# Substitutions in a minibinder against nucleoside diphosphate kinase

The target was nucleoside diphosphate kinase from Bacillota.

Target sequence: MEEKTLVIIKPDGVKRHLVGRIISRFEDRQLTIDKMRFGCLTKEMAQAHYAHLADKPFFQDIVDYMTSGPVVFIVLKGENAIEMVRKMIGTTNALEANPGTIRGDFATNKSQNIIHASDCLAAADVEIKRFFNEASLTSVKQ

Starting binder sequence: SNILKKVLMSKERAEFVRELLEDFTSITPETRPIYNKLIELLSSGKPVKAYLVYKLANELDRKTQFSEKDFELFLEIRRVIDEAVEEYEASQ

Predicted complex (target, then binder):
């Protein structure tokens, strides 16, 4: 079953020059890059993405972090892409993530964990629409 | 480490962590026993051993495919535990 998922290489991943190494992992796993965008999130985009946390005392800290520098947005497609990508990135406790996962191999920090991936197909659909303008972008067919 | 075993999370910190966990949406039948034990631990109304919270939270993380929302809630739980450790260290 071919699925699409959204990956965000977070500001810490970009600052540490991990973009190329992360992309190569996805391609090695035979995931196709459907769309890719490099840039900074606006405060409005970050607030929308994290709207489910808007009532939490740490909300502004998350928004500030995710807007602190450029990120890479990647739409990946492939068979079972949602589950595959989530397994490839590793657990949220990056210091305990298994070797061979992106977080296990590259993360050096408990809280800044390099990468986001969509939770499920419904989340991927919403996130792709938020970060990619369908009128100005087209998917790469493979 | 040994210092984490000496740290107590205040009643207020335990309650805050419990409230974050109550918002989780990613709990599965496999992880529900761990989640329930963690909720029970944090619901005692008393200070809680930070090591136990850390251990159960990490086991939950290893066995759970967290949603984006749950991931951010989990990061905050980790930060609250770290604050308790820092506070203890500053008091030594």
């Amino acid at each position: 079953m071919e699925e699409k998922t959204l990956v965000i290489i977070k500001p810490d991943g970009v600052k540490r020059h991990l973009v190329g190494r992360i992309i190569s992992r996805f391609e090695d796993r035979q995931l196709t890059i459907d769309k890719m965008r490099f840039g900074c999130l606006t405060k409005e985009m970050a607030q929308a993405h994290y709207a489910h946390l808007a009532d939490k005392p740490f909300f502004q800290d998350i928004v500030d972090y995710m807007t602190s520098g450029p990120v890479v947005f990647i739409v990946l497609k492939g068979e079972n892409a949602i589950e595959m990508v989530r397994k490839m990135i590793g657990t949220t406790n990056a210091l305990e993530a298994n070797p061979g996962t992106i977080r296990g191999d590259f993360a050096t920090n408990k809280s800044q964990n390099i990468i986001h991936a969509s939770d499920c197909l419904a989340a991927a659909d919403v996130e792709i629409k938020r970060f990619f303008n369908e009128a100005s972008l087209t998917s790469v067919k493979q | 480490s040994n210092i984490l075993k000496k740290v107590l999370m205040s009643k207020e910190r335990a309650e805050f962590v419990r409230e974050l966990l109550e918002d989780f949406t990613s709990i599965t039948p496999e992880t529900r026993p761990i989640y329930n034990k963690l909720i029970e631990l944090l619901s005692s109304g008393k200070p809680v051993k930070a090591y136990l919270v850390y251990k159960l939270a990490n086991e939950l993380d290893r066995k759970t495919q967290f949603s984006e929302k749950d991931f951010e809630l989990f990061l905050e739980i980790r930060r609250v535990i770290d604050e308790a450790v820092e506070e203890y260290e500053a008091s030594q």

All structures and outcomes were computed rather than measured, with each effect judged by comparing predicted interfaces.

## Round 1: K69G

The K69G variant was expected to bind far more weakly than its parent, the starting design. K69, in the binder's fifth helix, had rested against target H52, and with glycine there the binder could not be placed reliably. Glycine removes the side chain and tends to destabilize helices, so either effect may have contributed. The parent was retained.

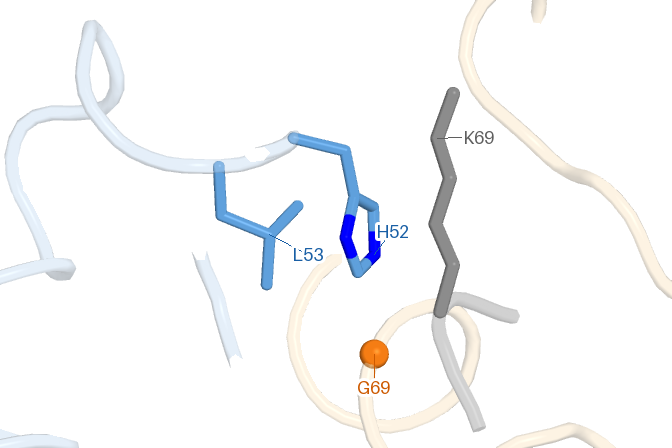
K69G beside target H52 and L53, with the old side chain in gray, the new residue in orange and target residues in blue. Only one of the repeated predictions is pictured each time, with dashes for its possible hydrogen bonds; a bond that most other predictions lack is treated as absent in the text.

## Round 2: R78K

With R78K, the modelled complex appeared less stable than the parent's. Binder R78, also in helix 5, had touched target N93 while lying near the like charge of target K110. Lysine kept that charge but gave up arginine's broad guanidinium group, perhaps losing contact without easing repulsion. The variant had no dependable pose against which to check this, and it was set aside.

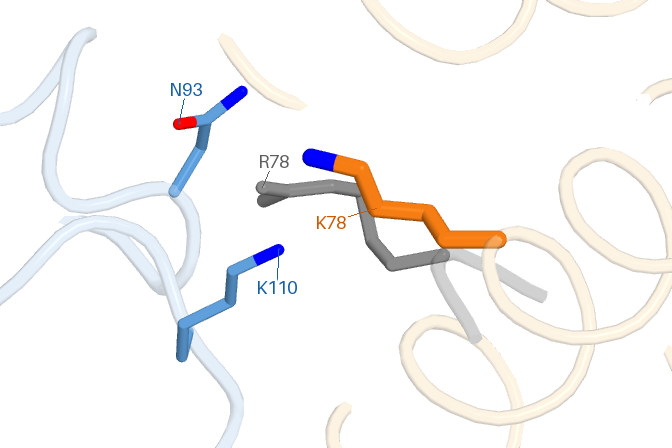
R78K with target N93 and K110.

## Round 3: L20Y

The L20Y variant was predicted to bind the target much less strongly than the parent. L20, in binder helix 2, had made a hydrophobic contact with target F58. The larger, more polar tyrosine may not have fitted that space, although the variant's placement was too uncertain to show a clash. Leucine stayed.

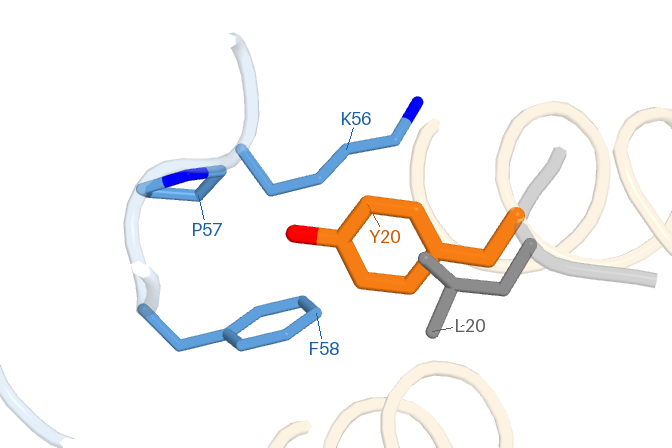
L20Y near target K56, P57 and F58.

## Round 4: F71E

According to the model, F71E probably enhanced recognition of the target by a large margin. In binder helix 5, F71 had lain against target T92 and N113. Glutamate kept the T92 contact and formed a salt bridge with target R103, suggesting that this polar patch suited a carboxylate better than an aromatic ring.

Contacts also appeared elsewhere: binder F16 met target F58, while binder Y54 and E68 gained hydrogen bonds to target N93 and H49, respectively. The F71E variant became the parent.

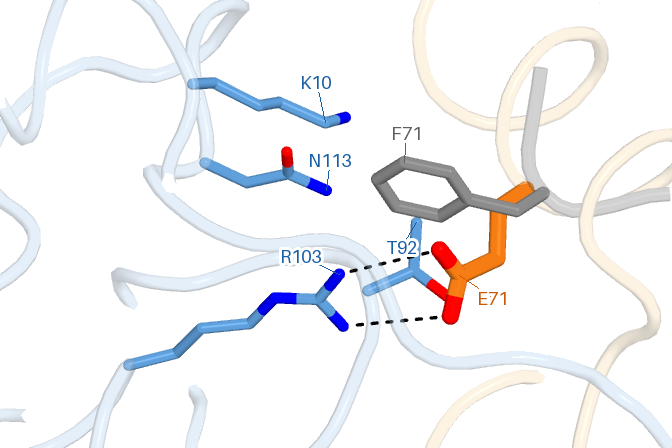
F71E among target K10, T92, R103 and N113.

## Round 5: S1G

For S1G, computed binding came out about level with the new parent's. Neither serine nor glycine at the binder's N-terminus made lasting contact with the target, which probably explained the lack of effect. The substitution was not carried forward.

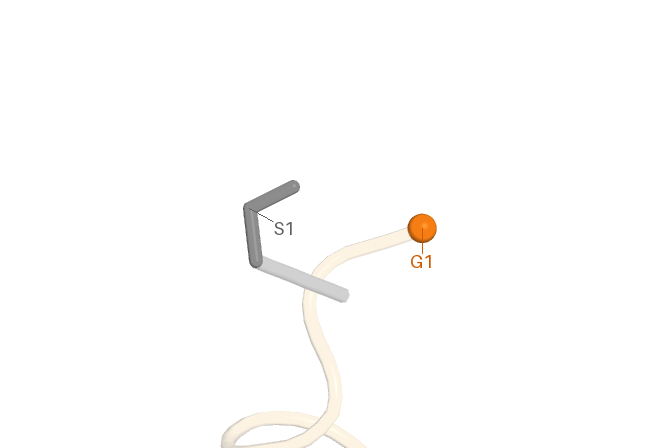
S1G, with the old binder laid onto the new pose and no target residue near enough to draw.

## Round 6: D61T

In predicted binding, the D61T variant was severely impaired. D61, in binder helix 4, had nestled against target T91 and T92, hydrogen bonding to the T92 side chain and the backbone of T92 and N93. Threonine merely touched N93, probably because its short, branched side chain could not replace the carboxylate's hold on this loop.

Binder Y54 also lost its hydrogen bonds to target N93 and E96, and binder R78 its packing against target K110. New contacts from binder R62 to target E96, and from binder E71 to target T92 and N113, did not compensate. Aspartate was kept.

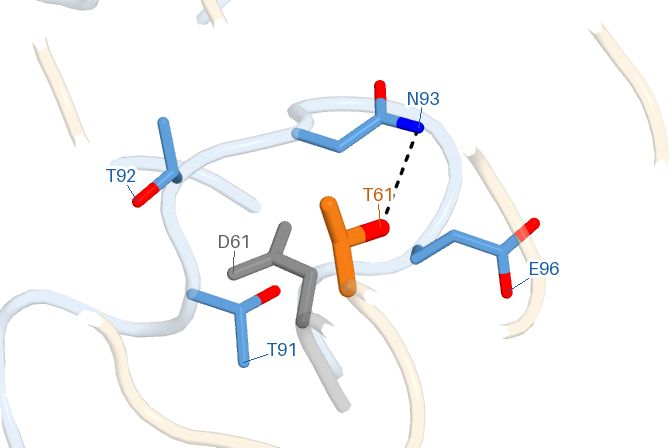
D61T with target T91, T92, N93 and E96.

## Round 7: L73R

Weaker binding than the parent's was expected for L73R. Both side chains at this helix 5 position contacted target L53, but a charged arginine was plausibly a poorer partner for that hydrophobic residue. Binder E68 also lost its hydrogen bond to target H116, and binder R78 no longer leaned on target K110, so part of the cost may have been indirect. The parent stood.

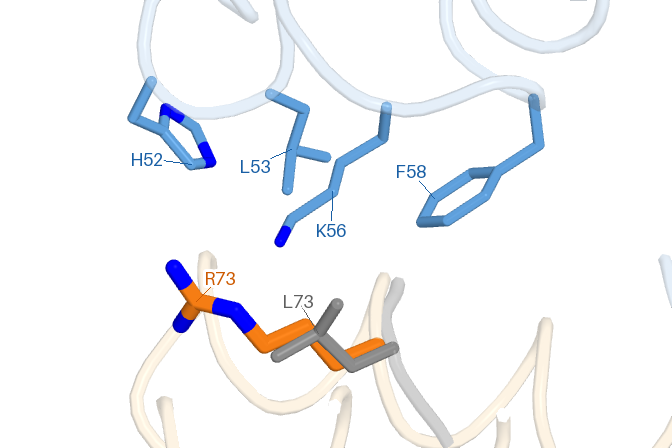
L73R near target H52, L53, K56 and F58.

## Round 8: N58S

Carrying N58S, the predicted complex looked about as stable as the parent's. Binder N58, in helix 4, had hydrogen bonded to target N93, and serine did the same. The smaller polar side chain apparently sufficed but offered no advantage, so asparagine remained.

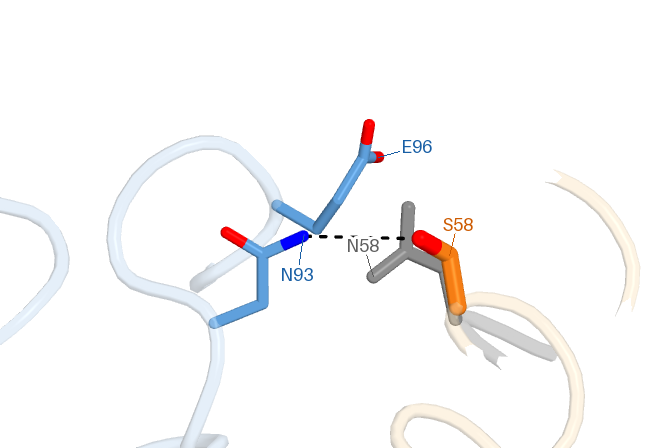
N58S beside target N93 and E96.

## Round 9: E72S

The E72S variant was modelled as binding about as strongly as the parent. E72, in binder helix 5, had formed a salt bridge with target K10 and packed against target Y50, L53 and I62. Serine only grazed those last residues and target F58, and the salt bridge disappeared. Binder F16 also lost contact with target F58, as did binder E68 with target H49. The contacts did not explain why these losses were tolerated. E72S was not adopted.

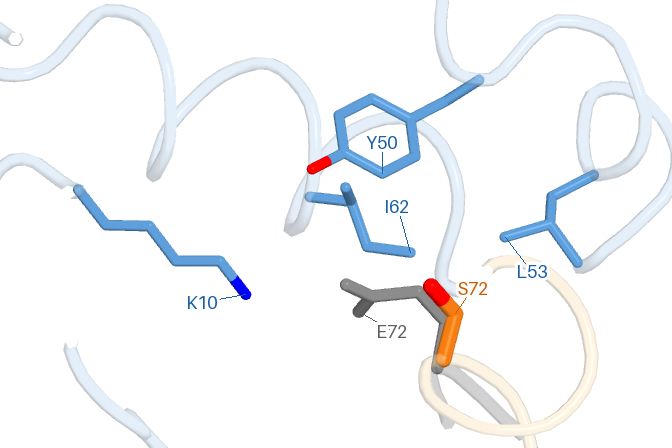
E72S with target K10, Y50, L53 and I62.

## Round 10: E76Y

The prediction was that E76Y probably impaired recognition of the target. Binder E76, in helix 5, had rested on target F58, and tyrosine reached both P57 and F58. However, binder F16 and L20 lost their contacts with F58, while binder L73 shifted from target L53 to F58. The bulky ring seemed to gain contact at its neighbors' expense, and the parent was retained.

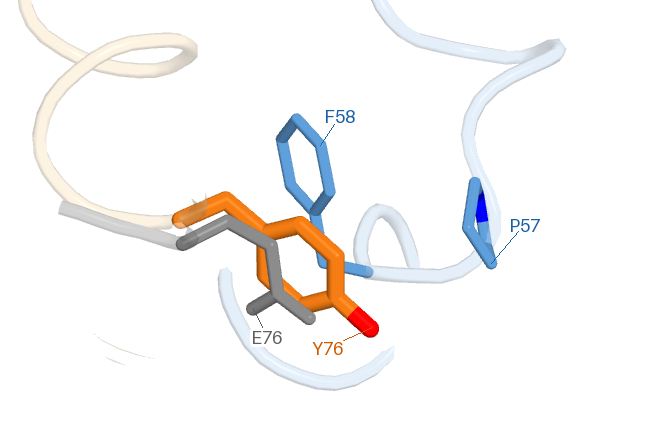
E76Y against target P57 and F58.

## Round 11: D61F

For D61F, the computed result was a large loss of binding relative to the parent. Phenylalanine's side chain could supply none of the hydrogen bonds that binder D61 had made to target T92 and N93, and its bulk may have crowded the loop. This remained an inference, since no reliable arrangement of the complex emerged. The variant was dropped.

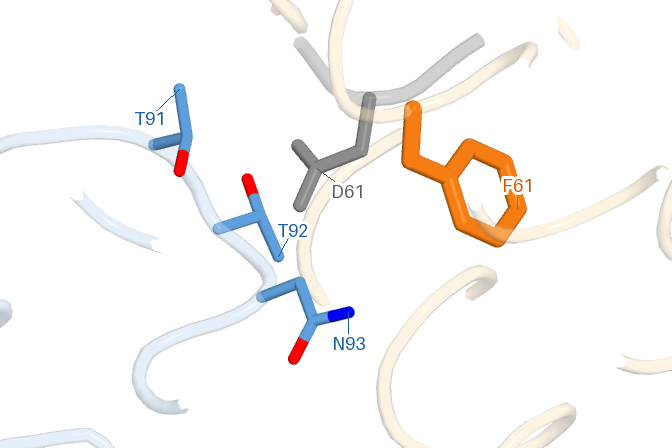
D61F beside target T91, T92 and N93.

## Round 12: D23Q

In terms of modelled binding, the D23Q variant was impaired. D23, in binder helix 2, had formed a salt bridge with target K56, which glutamine reduced to a hydrogen bond. The lysine apparently favored an opposite charge over a neutral polar partner, so aspartate stayed.

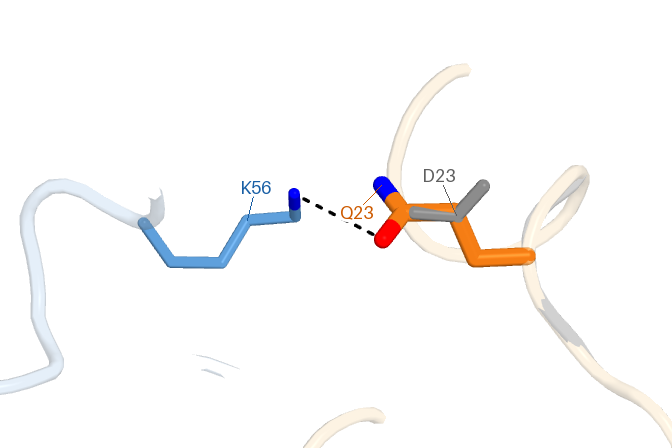
D23Q with target K56.

## Round 13: R78M

The R78M variant was expected to bind more strongly than the parent. Binder R78 had lain against target K110 despite their shared positive charge. Methionine preserved the contact with a long, neutral side chain, which probably relieved a repulsion that lysine had left in place. Binder N58 also gained packing against target N93, although binder E72 lost its salt bridge with target K10. This variant, carrying F71E and R78M, became the parent.

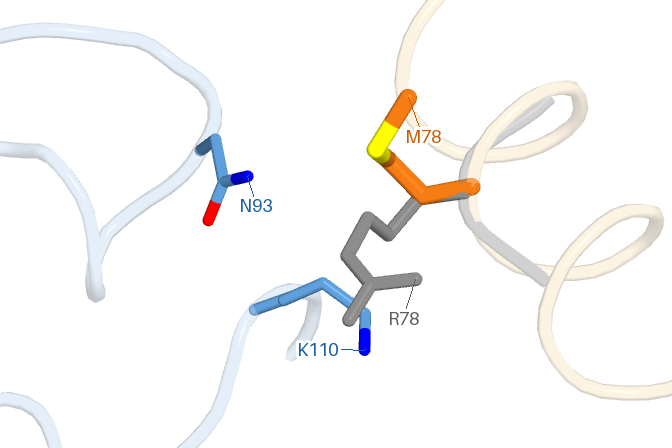
R78M near target N93 and K110.

## Round 14: D61L

With D61L, the computed complex appeared far less stable than the new parent's, and the binder's position was uncertain. Leucine branches like aspartate, but its side chain cannot hydrogen bond to target T92 or N93. Together with the threonine and phenylalanine results, this suggested that the loop depended on the carboxylate's chemistry more than on filled space. D61 was retained.

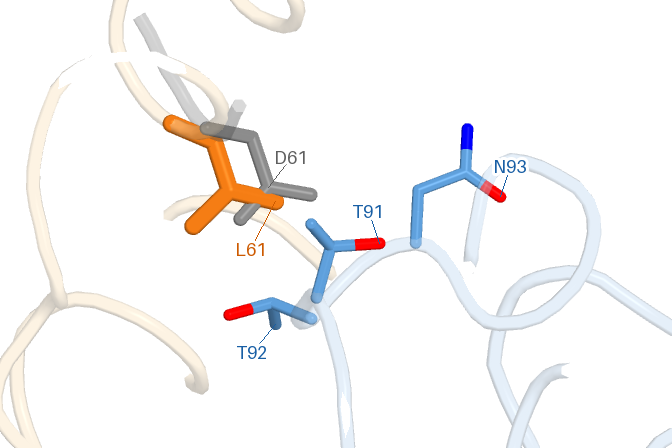
D61L laid onto the earlier design's pose, with target T91, T92 and N93.

## Round 15: F16Y

By the model's account, F16Y probably left recognition of the target intact. F16, in binder helix 2, had contacted target P57 and F58, whereas tyrosine kept only P57. An aromatic ring against the proline may have been enough here. The parent was unchanged.

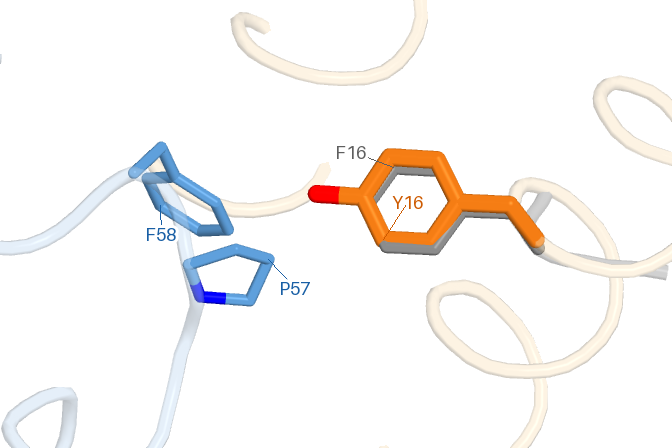
F16Y beside target P57 and F58.

## Round 16: E72Y

Predicted binding for E72Y was roughly on par with the parent's. Like glutamate, tyrosine at binder position 72 lay against target Y50, L53 and I62. It added a hydrogen bond to target K10, while binder F16 lost contact with target F58. As with serine, the result suggested a tolerant position, and the substitution was not kept.

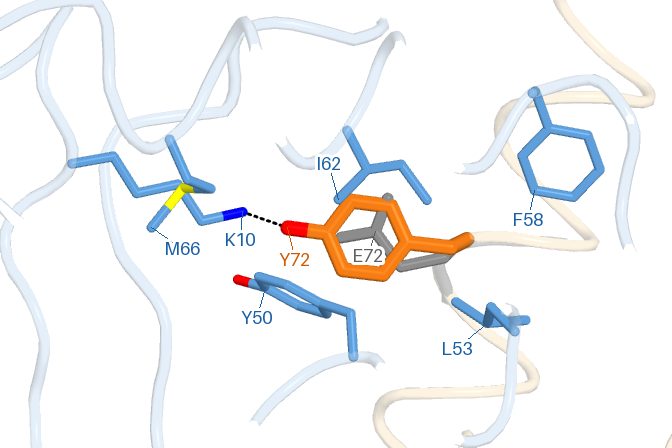
E72Y among target K10, Y50, L53, F58, I62 and M66.

## The resulting design

The best design of the series carried F71E and R78M. Its interface was modelled with confidence, and its predicted binding was far better than the starting design's.

Final binder sequence: SNILKKVLMSKERAEFVRELLEDFTSITPETRPIYNKLIELLSSGKPVKAYLVYKLANELDRKTQFSEKDEELFLEIMRVIDEAVEEYEASQ

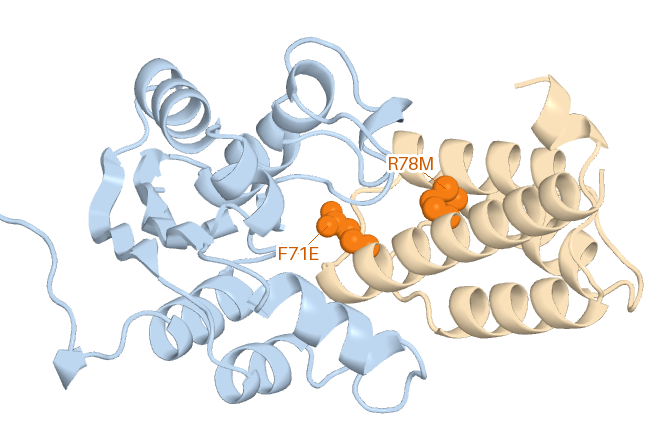
The whole final complex, with the target in pale blue, the binder in pale orange and the F71E and R78M side chains as orange spheres.

## What this target wants from a binder

The predictions favored well-placed acidic side chains on the binder: aspartate at 61 to hydrogen bond with the target's T91–N93 loop, glutamate at 71 to pair with target R103, and aspartate at 23 to pair with target K56. Of these, positions 61 and 71 had the largest effects. At binder position 78, beside target K110, neutral methionine was preferred to a positive charge.

They also favored preserving the packing of binder K69 against target H52, binder L73 against target L53, and binder L20 and E76 against target F58. Binder positions 1, 16, 58 and 72 tolerated the alternatives tried, without a predicted gain.

The binder changes to avoid, by these predictions, were threonine or a hydrophobic residue at 61, glycine at 69, tyrosine at 20 or 76, a positive charge at 73 or 78, and loss of the negative charge at 23.